The target was the Immunity protein 30 domain-containing protein from Burkholderia.

Target sequence: MTTAADQIIAALNAFVADSDSDTRNVRDLYDILGDTFQMLPVEDKIRVVPAMFDIMERAPDADLGSPGPLVHAIESLGIAAYEQRLIESVRNRPMYLNLWMVNRILNANTNTTERAPLLNLLRGVREHPLAANVIQEAERFLEHQEKCSEG

Starting minibinder sequence: DELEERIINLFANNPSPASPEPVKKSEEEKKEIRGLYDAFKERFKKNGSAKEALLLREFDYFLKQYVD

Computed backbone of the complex, before any changes:
């Protein structure tokens, strides 16, 4: 017997992004992450998180939204629930949405010690072997953070 | 194009919620954000693309988190 969370994970694992569509991926992901996901207990929602990041990492060039259903679902759990997996995701495959999420955590945190690893993660994108297409986005996020931290 | 860039930057440059209940904007900030929303919605009425409909949906999420 599979749980509702297991069914959602299976649907996410089977999801194949359409690189030619600018709307189908977002619509399909909203269907998968709809009311059934929203009604899950928090611990079950946390179990789904790795499958959501896996989509970003296997479809780094697909239009998954601005930011779209994956990001909304993950961020709804609070930073502590996903930050470590987000860091792992960026190390695996930097792409627009996981870099976008790093920038959002930095916007929420003024603690210099806690910010430093995330800033280093963004700085590493230009040398990452899989990240050529997102170097400009990483640099734009870094410029934003430098303006906010300086004066 | 300039309008879409402002909207996307608005989304990116706000803090991630530390919890499910984000802090609401001041009344002056709400006015500015509503103005941007109204301008984009008016453009959407004229153009009506499916991609713009998705961006409008994302703006609705932003309004719920920070404005409404």
């Amino acid at each position: 017997m599979t749980t509702a969370a297991d069914q959602i994970i299976a649907a996410l694992n089977a999801f194949v992004a359409d690189s030619d569509s600018d709307t189908r991926n977002v619509r399909d992901l909203y269907d998968i992450l709809g009311d059934t996901f929203q009604m899950l207990p928090v611990e079950d929602k946390i179990r789904v998180v790795p499958a959501m990041f896996d989509i970003m990492e296997r479809a780094p060039d697909a239009d998954l939204g601005s930011p779209g259903p994956l990001v909304h679902a993950i961020e709804s759990l609070g930073i502590a629930a996903y930050e470590q997996r987000l860091i792992e995701s960026v190390r695996n495959r930097p792409m627009y949405l996981n870099l976008w999420m790093v920038n959002r955590i930095l916007n929420a945190n003024t603690n210099t010690t806690e910010r430093a690893p995330l800033l280093n993660l963004l700085r590493g994108v230009r040398e990452h072997p899989l990240a050529a297409n997102v170097i400009q986005e990483a640099e734009r996020f870094l410029e934003h953070q430098e303006k906010c931290s300086e004066g | 194009d300039e309008l879409e860039e402002r909207i996307i930057n608005l989304f990116a440059n706000n803090p991630s919620p530390a919890s499910p209940e984000p802090v609401k904007k001041s009344e002056e900030e709400k006015k500015e954000i509503r103005g941007l929303y109204d301008a984009f919605k008016e453009r959407f009425k004229k153009n009506g693309s499916a991609k713009e409909a998705l961006l409008l949906r994302e703006f609705d999420y932003f309004l719920k988190q920070y404005v409404d």

All structures and binding outcomes described here were predicted by a computational model, and none was measured experimentally.

The first candidate combined A50S with E58T and ranked far below the starting design, which remained the reference. The model could not place it reliably on the target. Both changes lay in the binder's third helix, where Ala50 had only grazed the target's Thr23. Glu58, by contrast, had hydrogen-bonded to the target's Tyr30, His72 and Gly68 backbone while resting against Ser66 and His72. Threonine was probably too short to reach these partners, although the two changes were not separated.

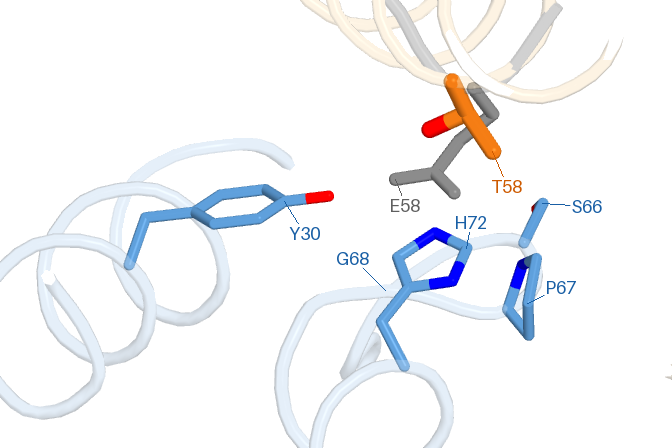
E58T overlaid on the earlier pose near target Tyr30, Gly68 and His72, with the old side chain gray, the new one orange and target residues blue. Here and below, any dashes link polar atoms that lie close in one sampled model; the discussion ignores those that don't recur across predictions.

With A12L and E58L, the binder was much less likely to bind, by the model, and had no dependable pose. Ala12, in its first helix, had lain against the target's Trp100 and hydrogen-bonded through its backbone to Asn103 and Asn107. Leucine added bulk there and removed the polar group at position 58, and either could have contributed.

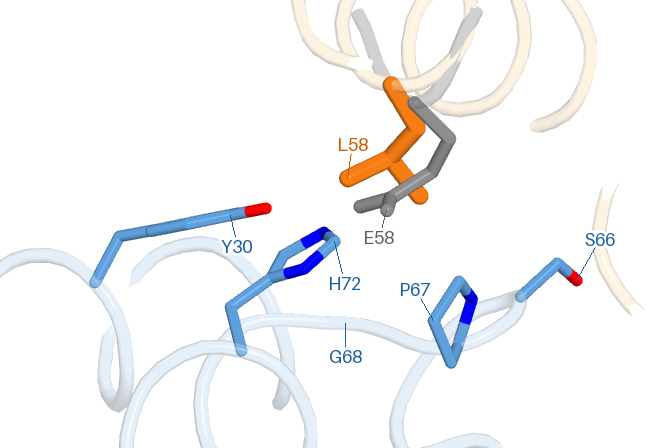
E58L overlaid on the earlier pose beside target Tyr30, Ser66, Gly68 and His72.

A12F together with E58Q also ranked far lower, with the binder's placement uncertain. Glutamine has the reach of glutamate, but lacks its charge and replaces an accepting oxygen with a donor group. That may have mismatched the target's hydrogen-bond partners, although crowding by phenylalanine near the target's Trp100 was also possible.

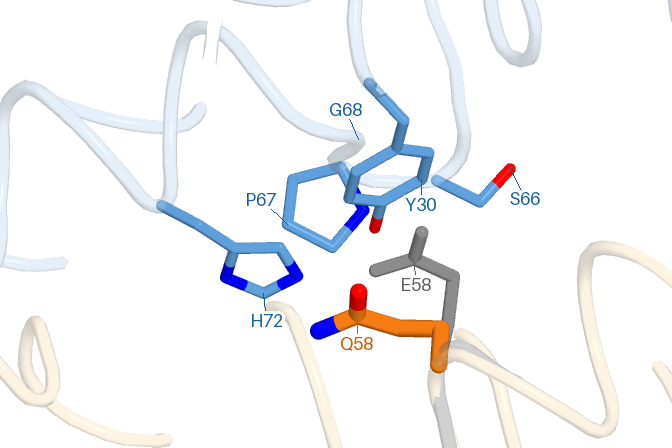
E58Q overlaid on the earlier pose among target Tyr30, Gly68 and His72.

Introducing A12P and P15D lowered the ranking sharply and left no trustworthy complex. Proline lacks a backbone amide hydrogen and may have distorted the first helix where it met the target's Asn103 and Asn107. In the following loop, aspartate put a charge where the ring of the binder's Pro15 had rested on the target's Asn107 and Ala108.

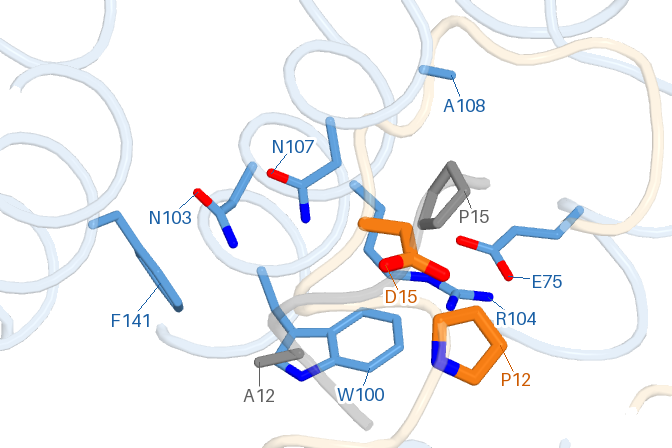
A12P and P15D overlaid on the earlier pose near target Trp100, Asn103, Asn107 and Ala108.

The candidate carrying R57N and E58N was far less likely to bind, according to the model, which found no convincing arrangement for it. The binder's Arg57 had leaned on the target's Tyr30, the same residue to which Glu58 hydrogen-bonded. Shortening both side chains plausibly withdrew the helix's hold on that tyrosine.

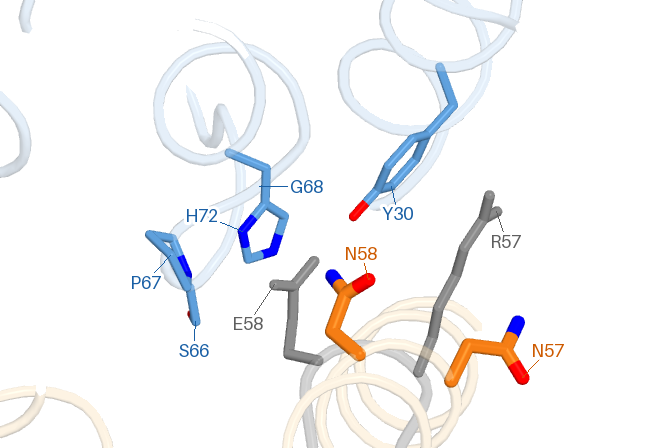
R57N and E58N overlaid on the earlier pose beside target Tyr30, Gly68 and His72.

E58L on its own ranked far below the reference, again without a reliable pose. Losing the binder's glutamate was therefore enough to cause a large decline, and the earlier result with A12L needed no contribution from position 12. Leucine is of broadly similar size but cannot form side-chain hydrogen bonds, suggesting that filling the space was insufficient.

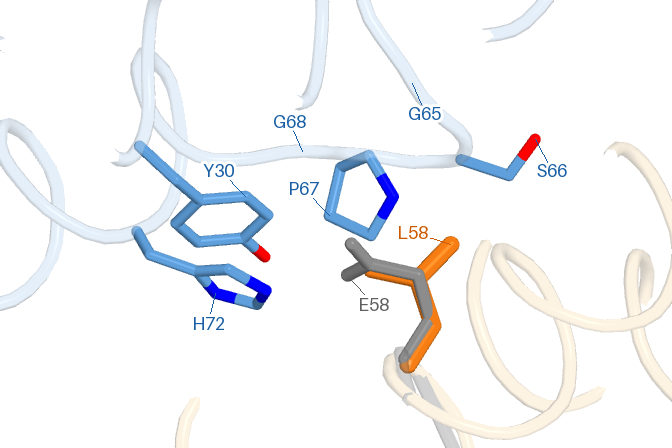
E58L overlaid on the earlier pose near target Tyr30, Ser66, Pro67, Gly68 and His72.

A much lower rank followed P20M and E58S, and the model could not settle on a position for the binder. Its loop residue Pro20 had only brushed the target's Ser76. Serine kept position 58 polar but probably could not span the distance to the target's Tyr30, Gly68 and His72, making it the likelier cause.

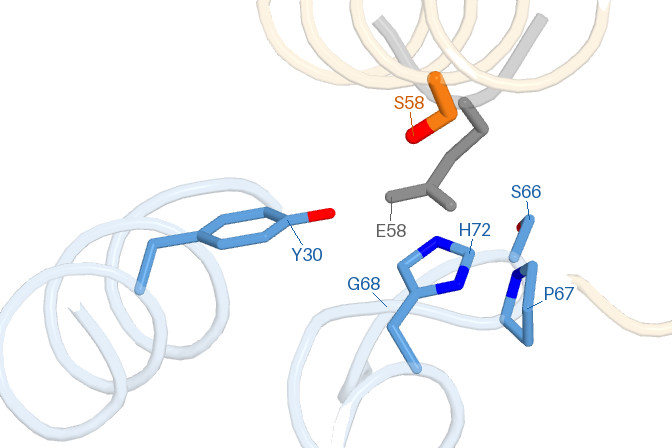
E58S overlaid on the earlier pose with target Tyr30, Gly68 and His72.

The single change E58F made binding much less likely in the model and gave no credible pose. An aromatic ring might in principle stack against the target's Tyr30 or His72, but it cannot replace a carboxylate's hydrogen bonds. As with leucine, nonpolar bulk appeared to be a poor substitute.

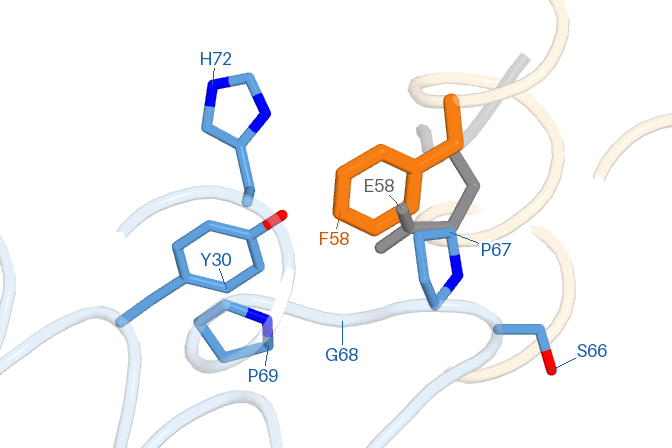
E58F beside target Tyr30, Pro67, Gly68 and His72.

N14Q ranked far higher than the starting design and became the reference. In the loop after the binder's first helix, Asn14 had made backbone hydrogen bonds to the target's Arg104 and Asn107. Gln14 kept only the link to Asn107, while the binder's Pro17 came to rest against the target's Glu75. The longer side chain may have let the loop settle differently, but these contacts did not explain so large a gain.

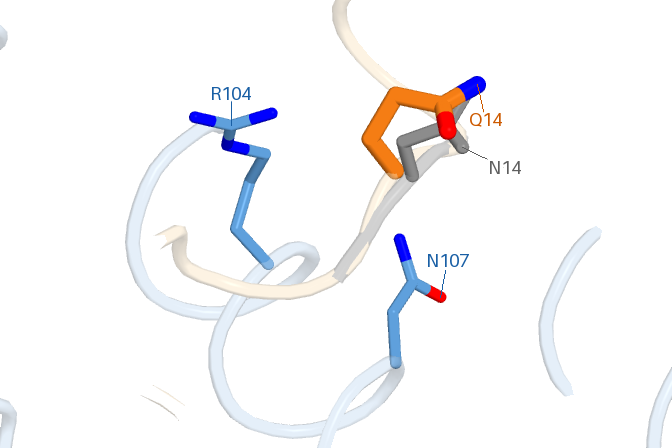
N14Q next to target Arg104 and Asn107.

Adding A18P and E58M to this reference lowered the ranking, and neither was kept. The binder adopted a different pose, in which position 18 moved from the target's Gly78 to Tyr96 and Trp100. Met58 lay against the target's Pro67, Gly68, Pro69 and His72 without the glutamate's hydrogen bonds. The new nonpolar contacts apparently did not compensate for the arrangement that was lost.

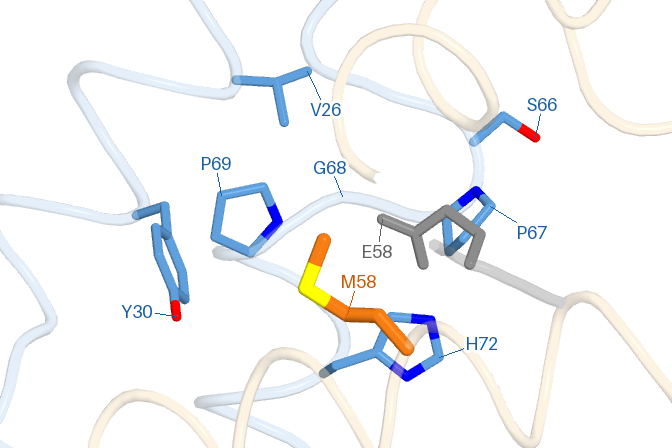
E58M among target Tyr30, Pro67, Gly68, Pro69 and His72.

A12I left the ranking essentially unchanged and was not carried forward. The binder's Ile12 preserved the contact with the target's Trp100 and the backbone hydrogen bonds to Asn103 and Asn107, and it also reached Phe141. The site could thus accommodate a larger aliphatic side chain, although the extra contact brought no evident benefit.

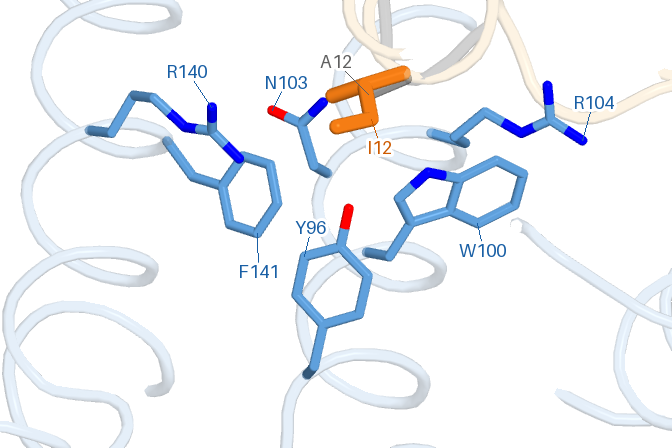
A12I near target Trp100, Asn103 and Phe141.

With S19G, the candidate was about as likely to bind as the reference, by the model, so the serine stayed. The binder's Ser19 had been in marginal contact with the target's Ala108, and glycine made no persistent contact. This loop side chain appeared to contribute little.

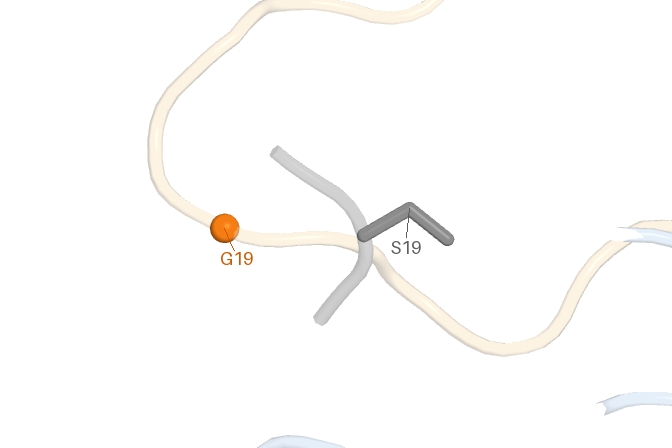
S19G with the old binder overlaid on the new pose and no target residue close enough to be drawn.

The pair S16P and S26T ranked higher, and both changes entered the reference. The binder's Ser16 had touched the target's Ile79 and hydrogen-bonded to Tyr82 and the Arg104 backbone. Pro16 gave up those bonds and nestled against Glu75, Ile79 and Arg104. The binder's Gln14 regained a backbone hydrogen bond to the target's Arg104, while its Asn9 lost a hydrogen bond to Arg140. Position 26 had no lasting target contact in either form, so the proline, which could both stiffen the loop and cover nonpolar surface, was the more plausible contributor.

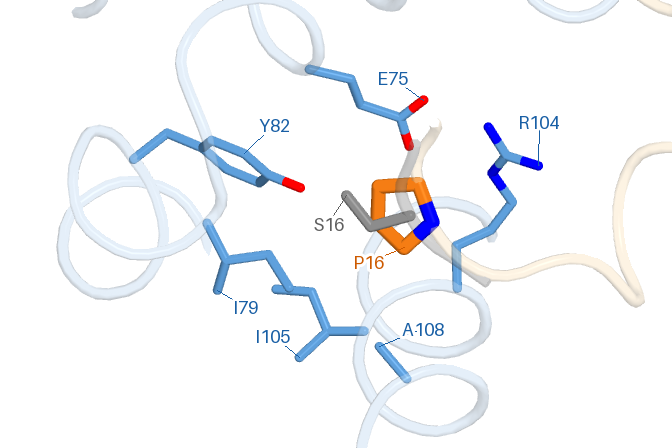
S16P beside target Glu75, Ile79, Tyr82 and Arg104.

I8Y with R57L made binding more likely, by the model, and this candidate became the reference. In the first helix, Ile8 had only skimmed the target's Ser66, Tyr96 and Trp100, whereas the larger Tyr8 sat against Ser66. In the third helix, Leu57 retained the arginine's contact with the target's Tyr30, offering an uncharged, helix-friendly side chain to the aromatic ring. Either change, or both, could have produced the gain.

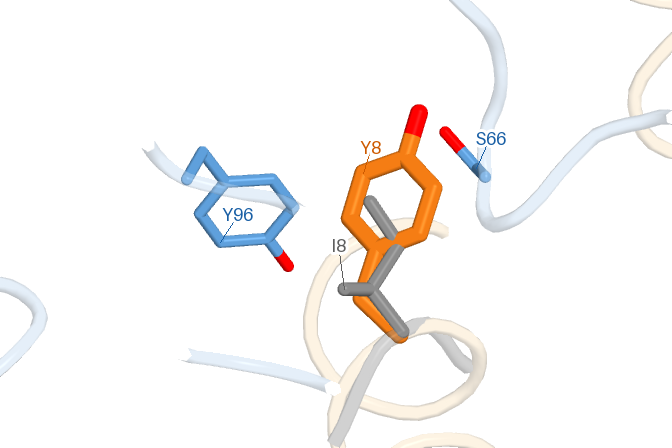
I8Y near target Ser66 and Tyr96.

P16S and L54E together ranked lower and were discarded. The restored Ser16 recovered its hydrogen bonds and still touched the target's Ile79, but lacked the proline's contacts with Glu75, Arg104 and Ile105. The binder's Gln14 also lost its bond to Arg104. Leu54 had covered the target's Thr23 and Val26, whereas Glu54 kept only Val26 and brought a negative charge close to the target's Asp63. Poorer packing and repulsion probably outweighed a new hydrogen bond from the binder's Lys51 to the target's Asp22 backbone.

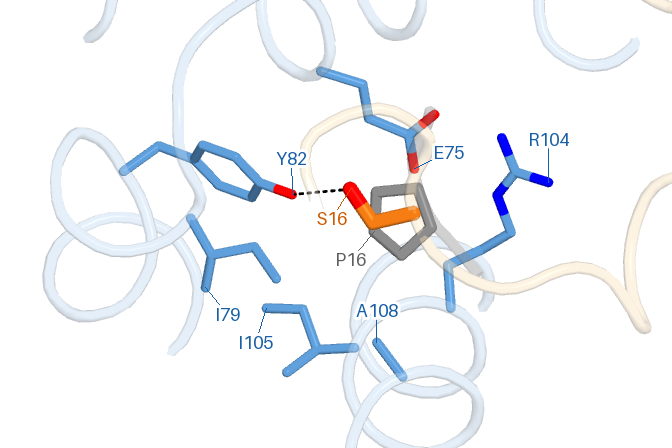
P16S among target Glu75, Ile79, Tyr82, Arg104 and Ile105.

The model rated the candidate with F11E and L55M as far less likely to bind, and the reference stood. Position 11 kept its backbone hydrogen bond to the target's Arg104, and position 55 lost only a faint contact with Ser66. The binder's Tyr8 shifted from the target's Ser66 to Trp100 and hydrogen-bonded to Glu137, while its Pro15 gained a backbone bond to Arg104. These contacts did not account for the size of the fall. Replacing a hydrophobic ring with a charge may have disturbed the seating of the first helix.

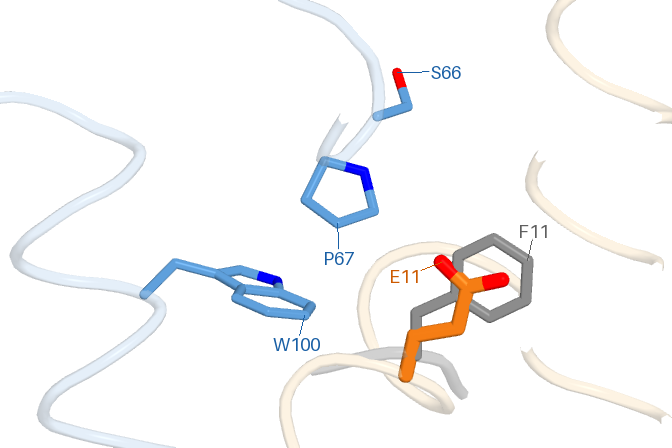
F11E near target Ser66, Pro67 and Trp100.

Combining E58L with Y61S dropped the ranking far below the reference and left the complex unresolved. The binder's Tyr61, one helical turn beyond Glu58, had lain against the target's Tyr30 and His72. The candidate thus lacked both the hydrogen-bonding group and the aromatic cover for these residues. Because E58L alone had been so damaging earlier, the separate cost of Y61S remained unknown.

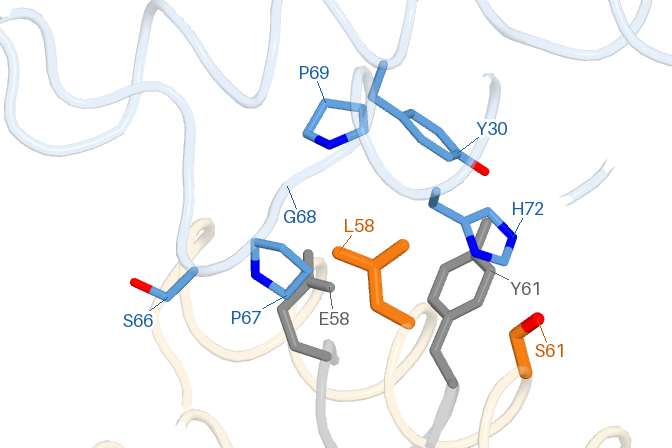
E58L and Y61S overlaid on the earlier pose beside target Tyr30, Gly68 and His72.

E58H paired with Q65Y ranked much lower and was not adopted. The binder's His58 rested on the target's Pro67 but reproduced none of the glutamate's hydrogen bonds, and its Tyr61 lost contact with the target's Tyr30. Position 65 gave up a glancing contact with His72, while the binder's Pro15 gained a backbone bond to Arg104. Although histidine is polar, its ring apparently could not match the geometry of the carboxylate.

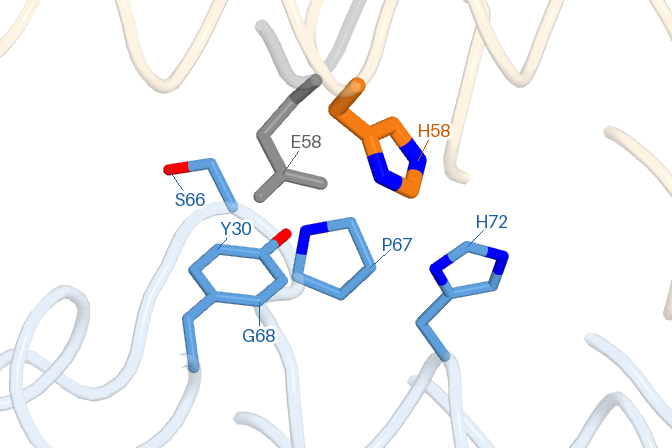
E58H near target Tyr30, Pro67, Gly68 and His72.

The best design overall carried I8Y, N14Q, S16P, S26T and R57L. It ranked far above the starting design, and its interface was predicted with confidence.

Final sequence: DELEERIYNLFANQPPPASPEPVKKTEEEKKEIRGLYDAFKERFKKNGSAKEALLLLEFDYFLKQYVD

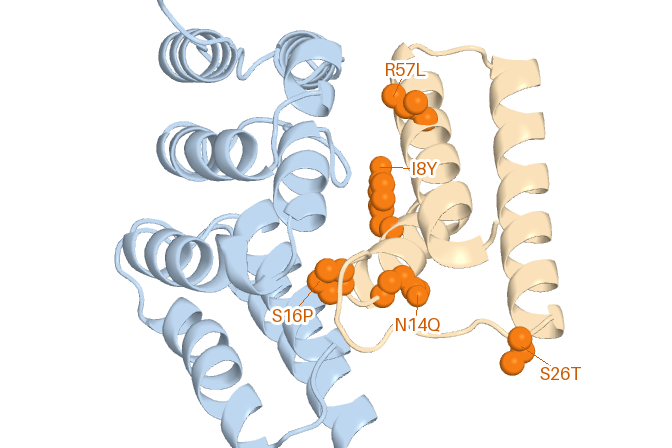
The final complex, with the target pale blue, the binder pale orange and side chains that differ from the start shown as orange spheres.

Taken together, the predictions favored a binder that held this target in two regions. In the third helix, they favored glutamate at position 58, hydrogen-bonded to the target's Tyr30, His72 and Gly68 backbone. Every candidate that replaced it ranked lower, although only leucine and phenylalanine were tested alone. Around it, the preferred design placed hydrophobic or aromatic side chains, with Leu54 on the target's Thr23 and Val26, Leu57 on Tyr30, and Tyr61 on Tyr30 and His72.

In the first helix and adjoining loop, the predictions favored a backbone at positions 11 to 14 able to hydrogen-bond to the target's Asn103, Arg104 and Asn107. Glutamine at 14 gave the clearest single gain, and alanine or isoleucine served equally at 12, against the target's Trp100. Prolines at 15 to 17 covered the surface around the target's Glu75, Ile79, Arg104, Ile105 and Ala108, and Tyr8 reached Ser66. The predictions argued most strongly against replacing Glu58. More tentatively, since these changes came only in pairs, they disfavored proline at 12 and acidic side chains at 11, 15 and 54.